# Minibinder interface with a TlpA family protein disulfide reductase

The target is a TlpA family protein disulfide reductase from the Bacteroidota/Chlorobiota group.

Target sequence: MKTVFYSIIFSSYLLFPSALPAQKKANLEGIAIGGTAPEIELPTVDGEVFRLSQLRGKLVLLDFWASWCAPCRRKMPRLLEVYDKYKNTGFDEGEKGFEIVLVSLDRNDNYWKSSIKKDSTGILLNVGDMKGWDCAAAKKYNVRIIPSSVLLDGKGKIIAIDLSPKDLSKKLKRLKRGGWFWF

Starting 90-residue minibinder: MSRREVERRERRYRRRFERVMRERSPEERYEMARRYVRAEDEIEARLVAGDEDNADELTVLLQMIGLFLRLLERRARSNPRLAALVARLR

Predicted complex (target, then binder):
């Protein structure tokens, strides 16, 4: 099994020199701080229609993940802690609350739902259309690798991209009303 | 594996993909793709189960397989013989 996997990797990299400078191909191409986040319209895990514009007035983290993405899954406990801490927080620009939207790039509904259960992320907003990389939101946001994330203010303006859970916590602390006066 | 390392590997893979495609017939491209589709399902199942020593490497591999298949599908839009072969994947 592992030998077959490494053969696939090696056949893809056969005789390839690694010295070329990185082409600036931005994951999330077209998603810029200060810009308006594209609308998302996707089914929730319960079959209801979710629209990103329904969350205006709150800080929102959009988190692109999949059940097969080990680093995505590994950060979920910390994201749950941040959610619990800030979900009912007031923020500087008048936002009331913080939401996390988990946008799944899964192709298998059972894998998606079992991972939500295992990771205890059912309290978060779970959305996905089971189209893998053809997911409507992933295409709109030009998601090319996961994990990927975008933080939005209450007007749907992009204010950060790809924050780690630690940096997300720091960002939310700074945006909390009155937080900056002491530190 | 850091996000920077993943992005660097993706860029190298794209350049290599273009060279590989120039050097192979549509039939050879199809055989590569068929192997990748089979491997994709197996890797996905193992990662979802969560009990792999090489989970980070397999996550990167799965994303690279996905990239290859998307690039092949894009190339097939302008190549009827390749399009016919790609339609038989999955």
């Amino acid at each position: 099994m592992k030998t077959v996997f490494y053969s696939i990797i090696f056949s893809s990299y056969l005789l390839f020199p690694s010295a070329l400078p990185a082409q600036k191909k931005a994951n999330l191409e077209g998603i810029a701080i200060g810009g308006t986040a594209p609308e998302i319209e996707l089914p929730t895990v319960d079959g209801e229609v979710f629209r990103l514009s329904q969350l205006r007035g709150k800080l929102v983290l959009l988190d692109f993940w999949a059940s097969w993405c080990a680093p995505c899954r590994r950060k979920m406990p910390r994201l749950l802690e941040v959610y619990d801490k800030y979900k009912n927080t007031g923020f500087d620009e008048g936002e009331k609350g913080f939401e996390i939207v988990l946008v799944s790039l899964d192709r298998n509904d059972n894998y998606w739902k079992s991972s939500i259960k295992k990771d205890s992320t059912g309290i978060l907003l779970n959305v996905g259309d089971m189209k893998g990389w053809d997911c409507a939101a992933a295409k709109k946001y030009n998601v090319r690798i996961i994990p990927s994330s975008v933080l939005l203010d209450g007007k749907g303006k992009i204010i950060a991209i790809d924050l780690s859970p630690k940096d997300l916590s720091k960002k939310l602390k700074r945006l909390k009303r009155g937080g900056w006066f002491w530190f | 594996m850091s996000r920077r390392e993943v992005e660097r590997r993706e860029r190298r893979y794209r350049r290599r993909f273009e060279r590989v495609m120039r050097e192979r017939s549509p039939e050879e491209r199809y055989e590569m793709a068929r192997r990748y589709v089979r491997a994709e399902d197996e890797i996905e199942a193992r990662l979802v189960a969560g009990d792999e020593d090489n989970a980070d490497e397999l996550t990167v591999l799965l994303q690279m397989i996905g990239l290859f298949l998307r690039l092949l599908e894009r190339r097939a839009r302008s190549n009827p013989r390749l399009a016919a072969l790609v339609a038989r994947l999955r």

All structures here are computed, and every effect on binding is a prediction drawn from them rather than a measurement.

## Helix 2 near target Trp68 and Met1

The Val48 to Asp variant, in binder helix 2, is predicted to bind the target worse and is dropped. Valine rests against target Ser67, Trp68 and Tyr111. Aspartate keeps Tyr111, hydrogen-bonds to Ser114 and forms a salt bridge with Lys118, but the binder moves and the Ser67 and Trp68 contacts go. The polar gains apparently cannot replace nonpolar contact with Trp68.

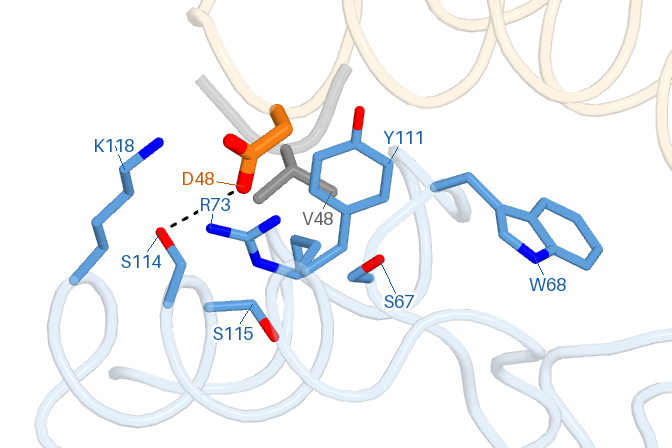
Val48 to Asp near target Trp68, Tyr111, Ser114 and Lys118, with the old side chain gray, the new one orange and target residues blue. Dashes in these pictures mark polar contacts in a single prediction; the text follows the consensus of the predictions, so the two can differ.

With Glu42 to Gln, also in helix 2, the binder's modeled engagement with the target intensifies, making this the best design so far. Glutamate only grazes target Met1, and glutamine has no lasting contact. The binder repositions and its Glu44 loses a salt bridge to target Arg107, so the contacts do not explain the gain.

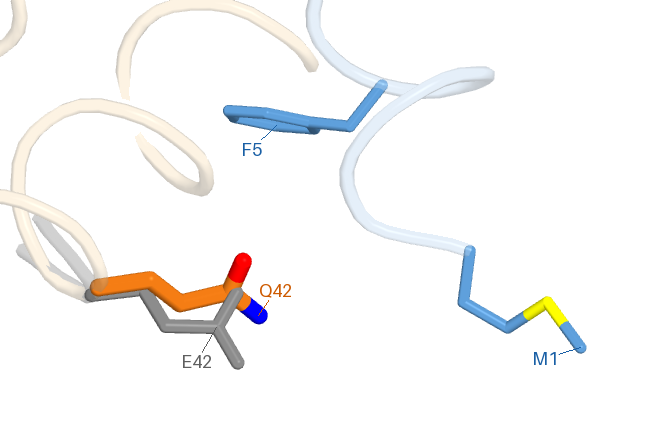
Glu42 to Gln, with target Met1 and Phe5.

## The target's N-terminal region and Arg144

With Arg16 to Glu in helix 1 and Glu73 to Lys in helix 3, the binder is predicted to hold the target more firmly, and both mutations carry forward. Position 16 trades target Tyr13 for Phe16, while position 73 stays clear of the target. Binder Arg3 gains a hydrogen bond to target Ser148, and the Glu44 salt bridge returns. These polar contacts may help, but neither mutation can be credited alone.

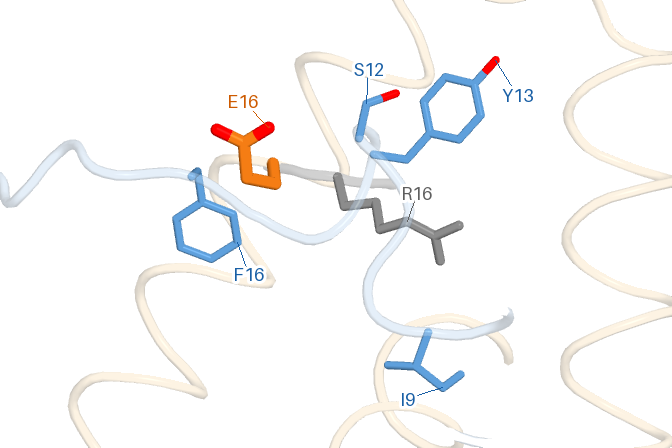
Arg16 to Glu, with target Tyr13 and Phe16.

Introducing Arg46 to Ala into helix 2 lowers the binder's predicted affinity, so arginine stays. It only brushes target Phe5, whereas alanine sits against both Met1 and Phe5. However, the binder shifts and its Arg3 loses a hydrogen bond to the backbone of target Pro147. That distant loss may outweigh the closer local fit.

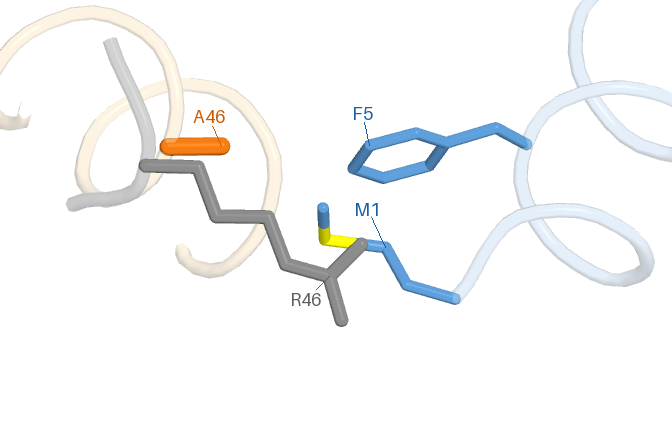
Arg46 to Ala, with target Met1 and Phe5.

Carrying Glu10 to Tyr in helix 1 and Arg24 to Tyr in the following loop, the binder improves in predicted binding and becomes the best design so far. Glu10 forms a salt bridge with target Arg144, while Tyr10 lies against both Arg144 and Ile145, a surface that suits an aromatic ring. Position 24 goes from no stable contact to skimming target Met1 and Lys2. A small repositioning also separates binder Arg14 from the like-charged Arg144. Each mutation's share of the gain is unknown.

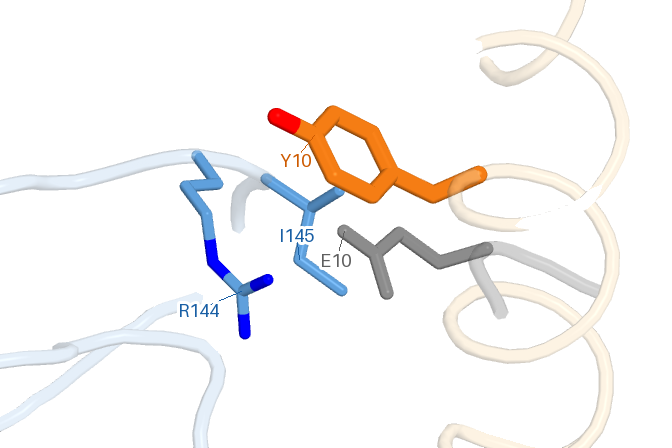
Glu10 to Tyr, with target Arg144 and Ile145.

## Around binder positions 36, 55 and 10

Tyr36 to Val, in helix 2, is expected to leave the binder binding much less tightly, and is not kept. Tyrosine spans target Phe5 and Ile9, while valine reaches only Ile9. This hydrophobic patch seems to need a side chain large enough to cover both.

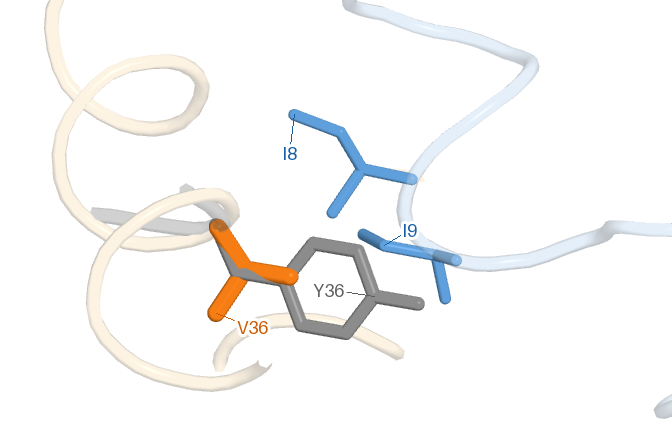
Tyr36 to Val, with target Ile8 and Ile9 and the old binder overlaid on the new pose.

The variant with Arg4 to Asp in helix 1 and Ala55 to Trp in helix 3 is predicted to bind far worse and is dropped. Position 4 has no persistent target contact either way. Tryptophan turns a slight touch on target Ala70 into fuller contact, and binder Glu7 gains a salt bridge with target Arg144. These changes do not account for the loss, which could come from either mutation.

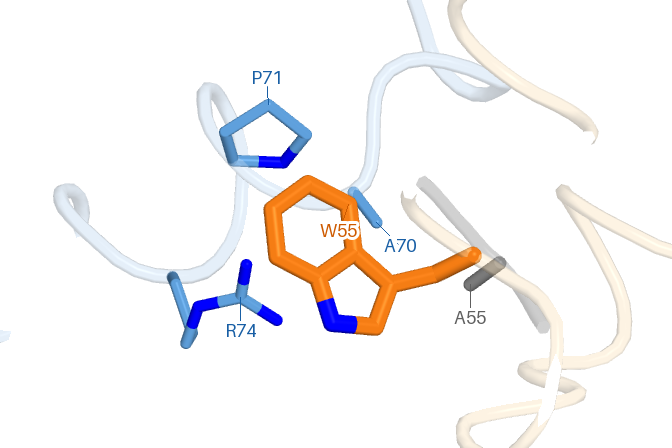
Ala55 to Trp, with target Ala70, Pro71 and Arg74.

With Tyr10 to Arg and Tyr36 to Leu, computed engagement with the target fades, so both tyrosines stay. Arg10 keeps target Ile145 but leaves Arg144, whose charge it shares. Leu36 loses target Phe5 and only just reaches Ile9. The binder also moves, and its Arg3 loses hydrogen bonds to target Pro147 and Ser148. Both mutations give up aromatic contact, and either could contribute.

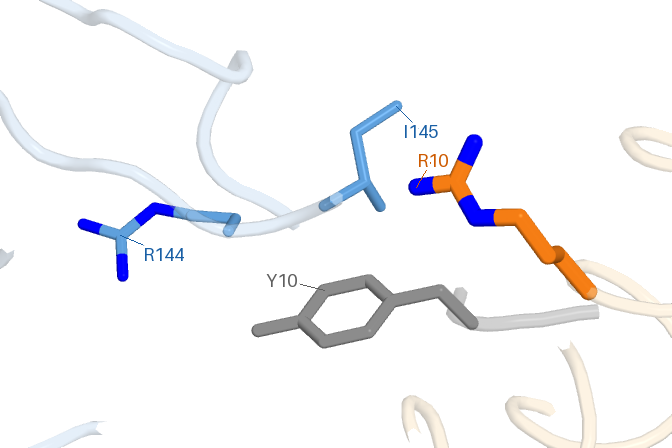
Tyr10 to Arg, with target Arg144 and Ile145.

## Helix 2 facing target Trp68 and Phe5

With Leu47 to Met in helix 2, the modeled binder holds the target about as firmly, and the best design so far keeps leucine. Both side chains lie against target Trp68, suggesting that a similarly sized hydrophobic residue can do the same job.

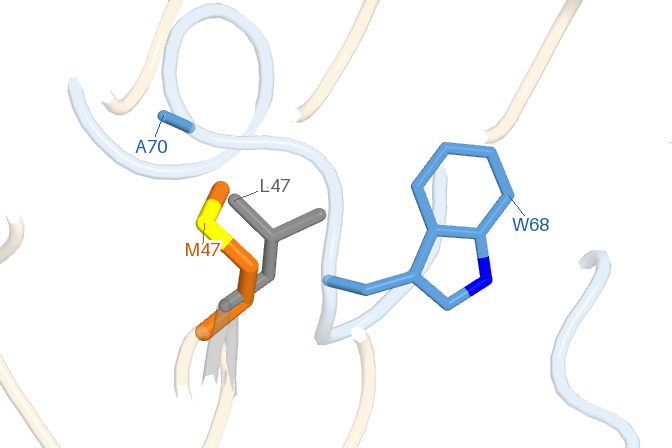
Leu47 to Met, with target Trp68 and Ala70.

Introducing Tyr36 to Arg sharply lowers predicted affinity, and the mutation is discarded. The binder takes up a different position, where arginine has left target Phe5 and Ile9 and merely grazes Trp180. A charged side chain is probably a poor match for that nonpolar patch. As with valine and leucine, the Phe5 contact is lost.

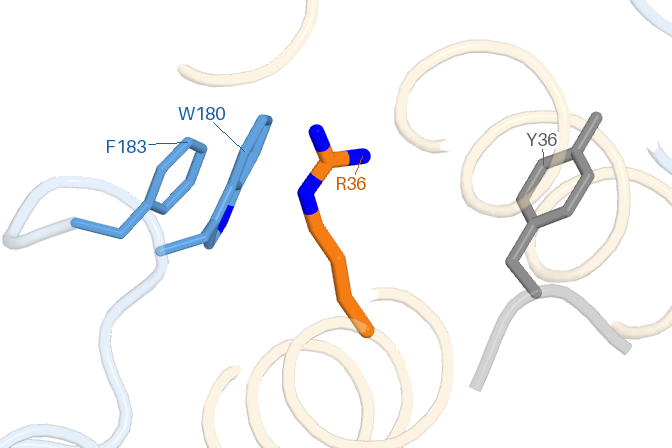
Tyr36 to Arg, with target Trp180 and Phe183 and the old binder overlaid on the new pose.

Carrying Leu47 to Lys, the binder is severely impaired in predicted binding compared with the best design so far. It docks differently, and lysine has no stable contact with target Trp68 or any other residue. Since methionine is tolerated, the likely problem is charge rather than a long, flexible side chain.

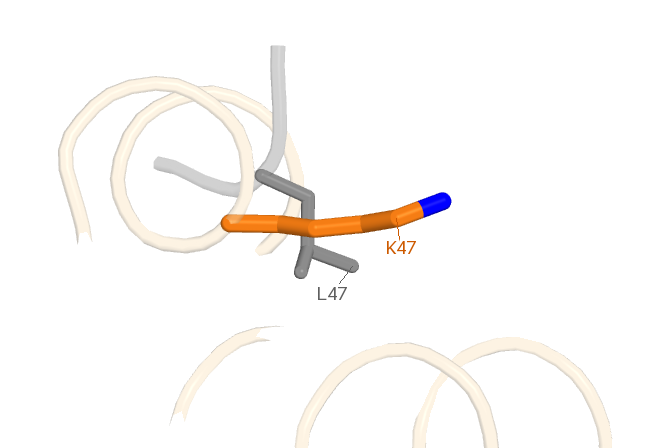
Leu47 to Lys, with the old binder overlaid on the new pose and no target residue close enough to draw.

## Helix 3

Together, Thr59 to Ala and Phe68 to Leu in helix 3 are expected to leave the binder binding far less tightly, and neither is kept. Threonine fits against target Trp68, Cys69 and Pro71 and hydrogen-bonds to the Ala70 backbone. Alanine, smaller and without a hydroxyl, retains only Trp68. Binder position 68 has no regular target contact before or after. The binder shifts, pulling its Tyr10 off target Arg144 and Ile145. Losing threonine's fit is a plausible cause, though it is not tested alone.

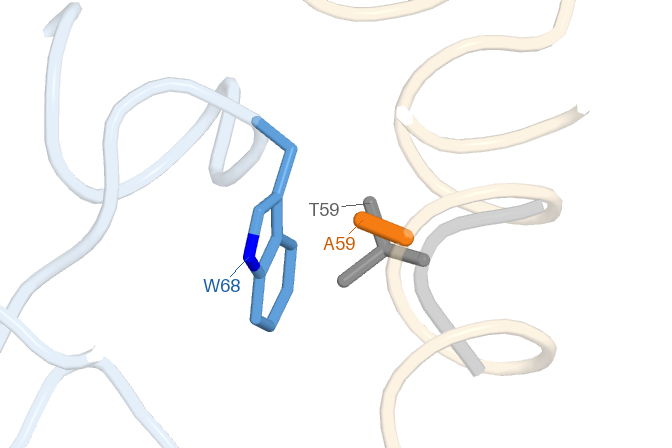
Thr59 to Ala, with target Trp68 and the old binder overlaid on the new pose.

The variant with Ala55 to Asp and Gly66 to Arg, both in helix 3, is predicted to bind much worse and is dropped. Position 55 still only brushes target Ala70. Arg66 makes fuller contact with target Trp133 than glycine does, but brings a positive charge close to target Arg107, and the binder moves. Repulsion may contribute, although the aspartate could also be responsible.

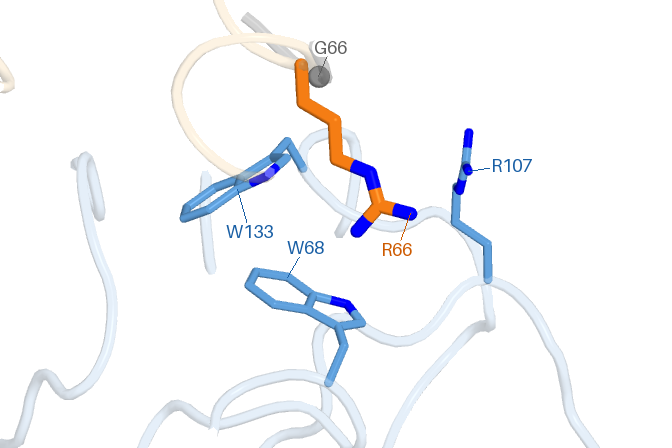
Gly66 to Arg, with target Trp68, Arg107 and Trp133.

With Phe68 to Met, the binder's modeled engagement weakens, so phenylalanine stays. Neither side chain holds a target contact, yet the binder shifts and its Arg14 approaches the like-charged target Arg144. Phe68 may support the binder's own helical arrangement, which would also fit the result for the variant containing leucine here.

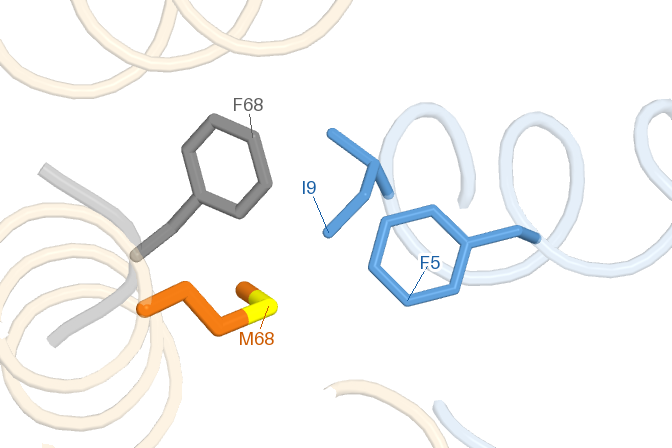
Phe68 to Met, with target Phe5 and Ile9.

## Helices 1 and 2 near target Ile8 and Arg107

With Tyr13 to Phe in helix 1 and Glu28 to Asp in helix 2, the binder is predicted to hold the target far less firmly, and both mutations are set aside. Either ring at position 13 contacts target Ile8, and neither acid at position 28 engages the target. The binder moves, but the contacts offer no clear reason why such conservative mutations cost so much.

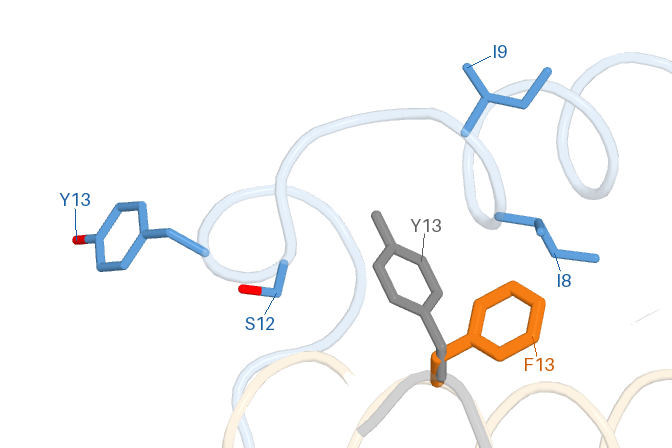
Tyr13 to Phe, with target Ile8, Ile9, Ser12 and Tyr13.

Introducing Arg9 to Glu in helix 1 and Glu40 to Thr in helix 2 greatly lowers predicted affinity, and neither carries forward. Position 9 loses a faint contact with target Tyr13. Threonine cannot replace the salt bridge from Glu40 to target Arg107, and as the binder shifts, its Asp41 loses a bridge to the same arginine. Weaker charge pairing is a reasonable explanation, though the mutations are not separated.

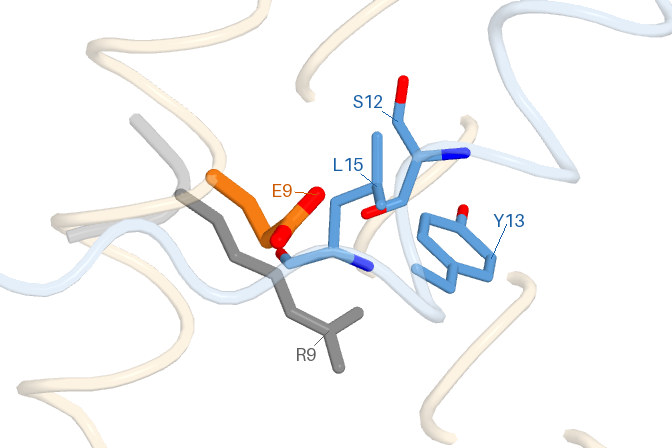
Arg9 to Glu, with target Ser12, Tyr13 and Leu15.

## Beside target Trp68 and Trp133

Carrying Leu47 to Arg in helix 2 and Gln63 to Asn in helix 3, the binder is strongly impaired in predicted binding, and both mutations are discarded. Leucine contacts target Trp68, while glutamine nestles among Trp68, Trp133 and Ile145 and hydrogen-bonds to the Ile146 backbone. The binder now sits differently, and neither replacement keeps a contact. Asparagine may be too short, but the lysine variant suggests that a positive charge at position 47 could be enough.

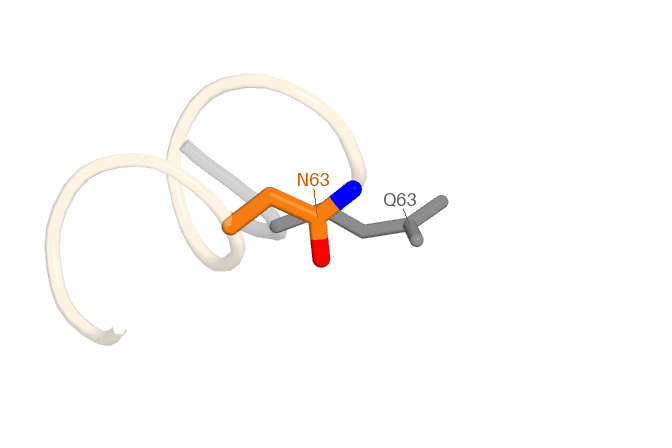
Gln63 to Asn, with the old binder overlaid on the new pose and no target residue close enough to draw.

## The best design and what the target favors

The best design overall carries Glu42 to Gln, Arg16 to Glu, Glu73 to Lys, Glu10 to Tyr and Arg24 to Tyr. It is predicted to bind far better than the starting design, and its interface is modeled with confidence.

Its sequence: MSRREVERRYRRYRREFERVMREYSPEERYEMARRYVRAEDQIEARLVAGDEDNADELTVLLQMIGLFLRLLKRRARSNPRLAALVARLR

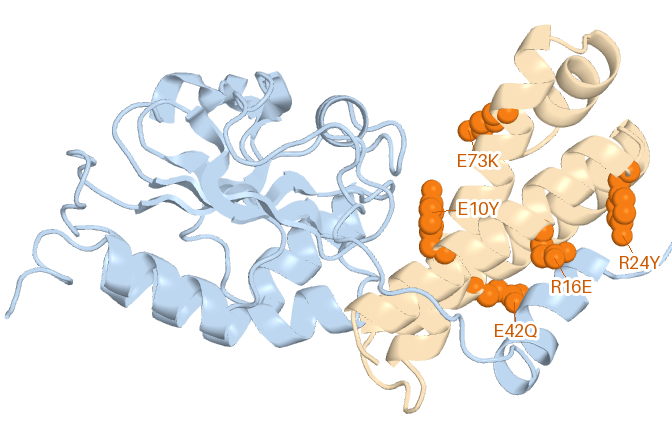
The whole final complex, with the target pale blue, the binder pale orange and side chains that differ from the start shown as orange spheres.

The predictions favor nonpolar cover for target Trp68, supplied by binder Val48, Leu62 and leucine or methionine at position 47. Target Phe5 and Ile9 favor a large ring, as in binder Tyr36. Evidence from paired mutations also supports tyrosine at position 10, against target Arg144 and Ile145.

The favored polar contacts are backbone hydrogen bonds from binder Thr59, Gln63 and Arg3 to target Ala70, Ile146 and Pro147, respectively. Binder Glu40, Asp41 and Glu44 supply negative charge for target Arg107, Asp56 pairs with target Arg74, and Arg3 pairs with target Asp162. These roles rest on modeled contacts and combined mutations rather than isolated tests.

The predictions argue against positive charge at binder position 47, aspartate at 48, smaller or charged residues at 36 and, more tentatively, added positive charge near target Arg107 or Arg144. They also favor keeping binder Arg46 and Phe68, which seem to matter despite having little or no direct contact with the target.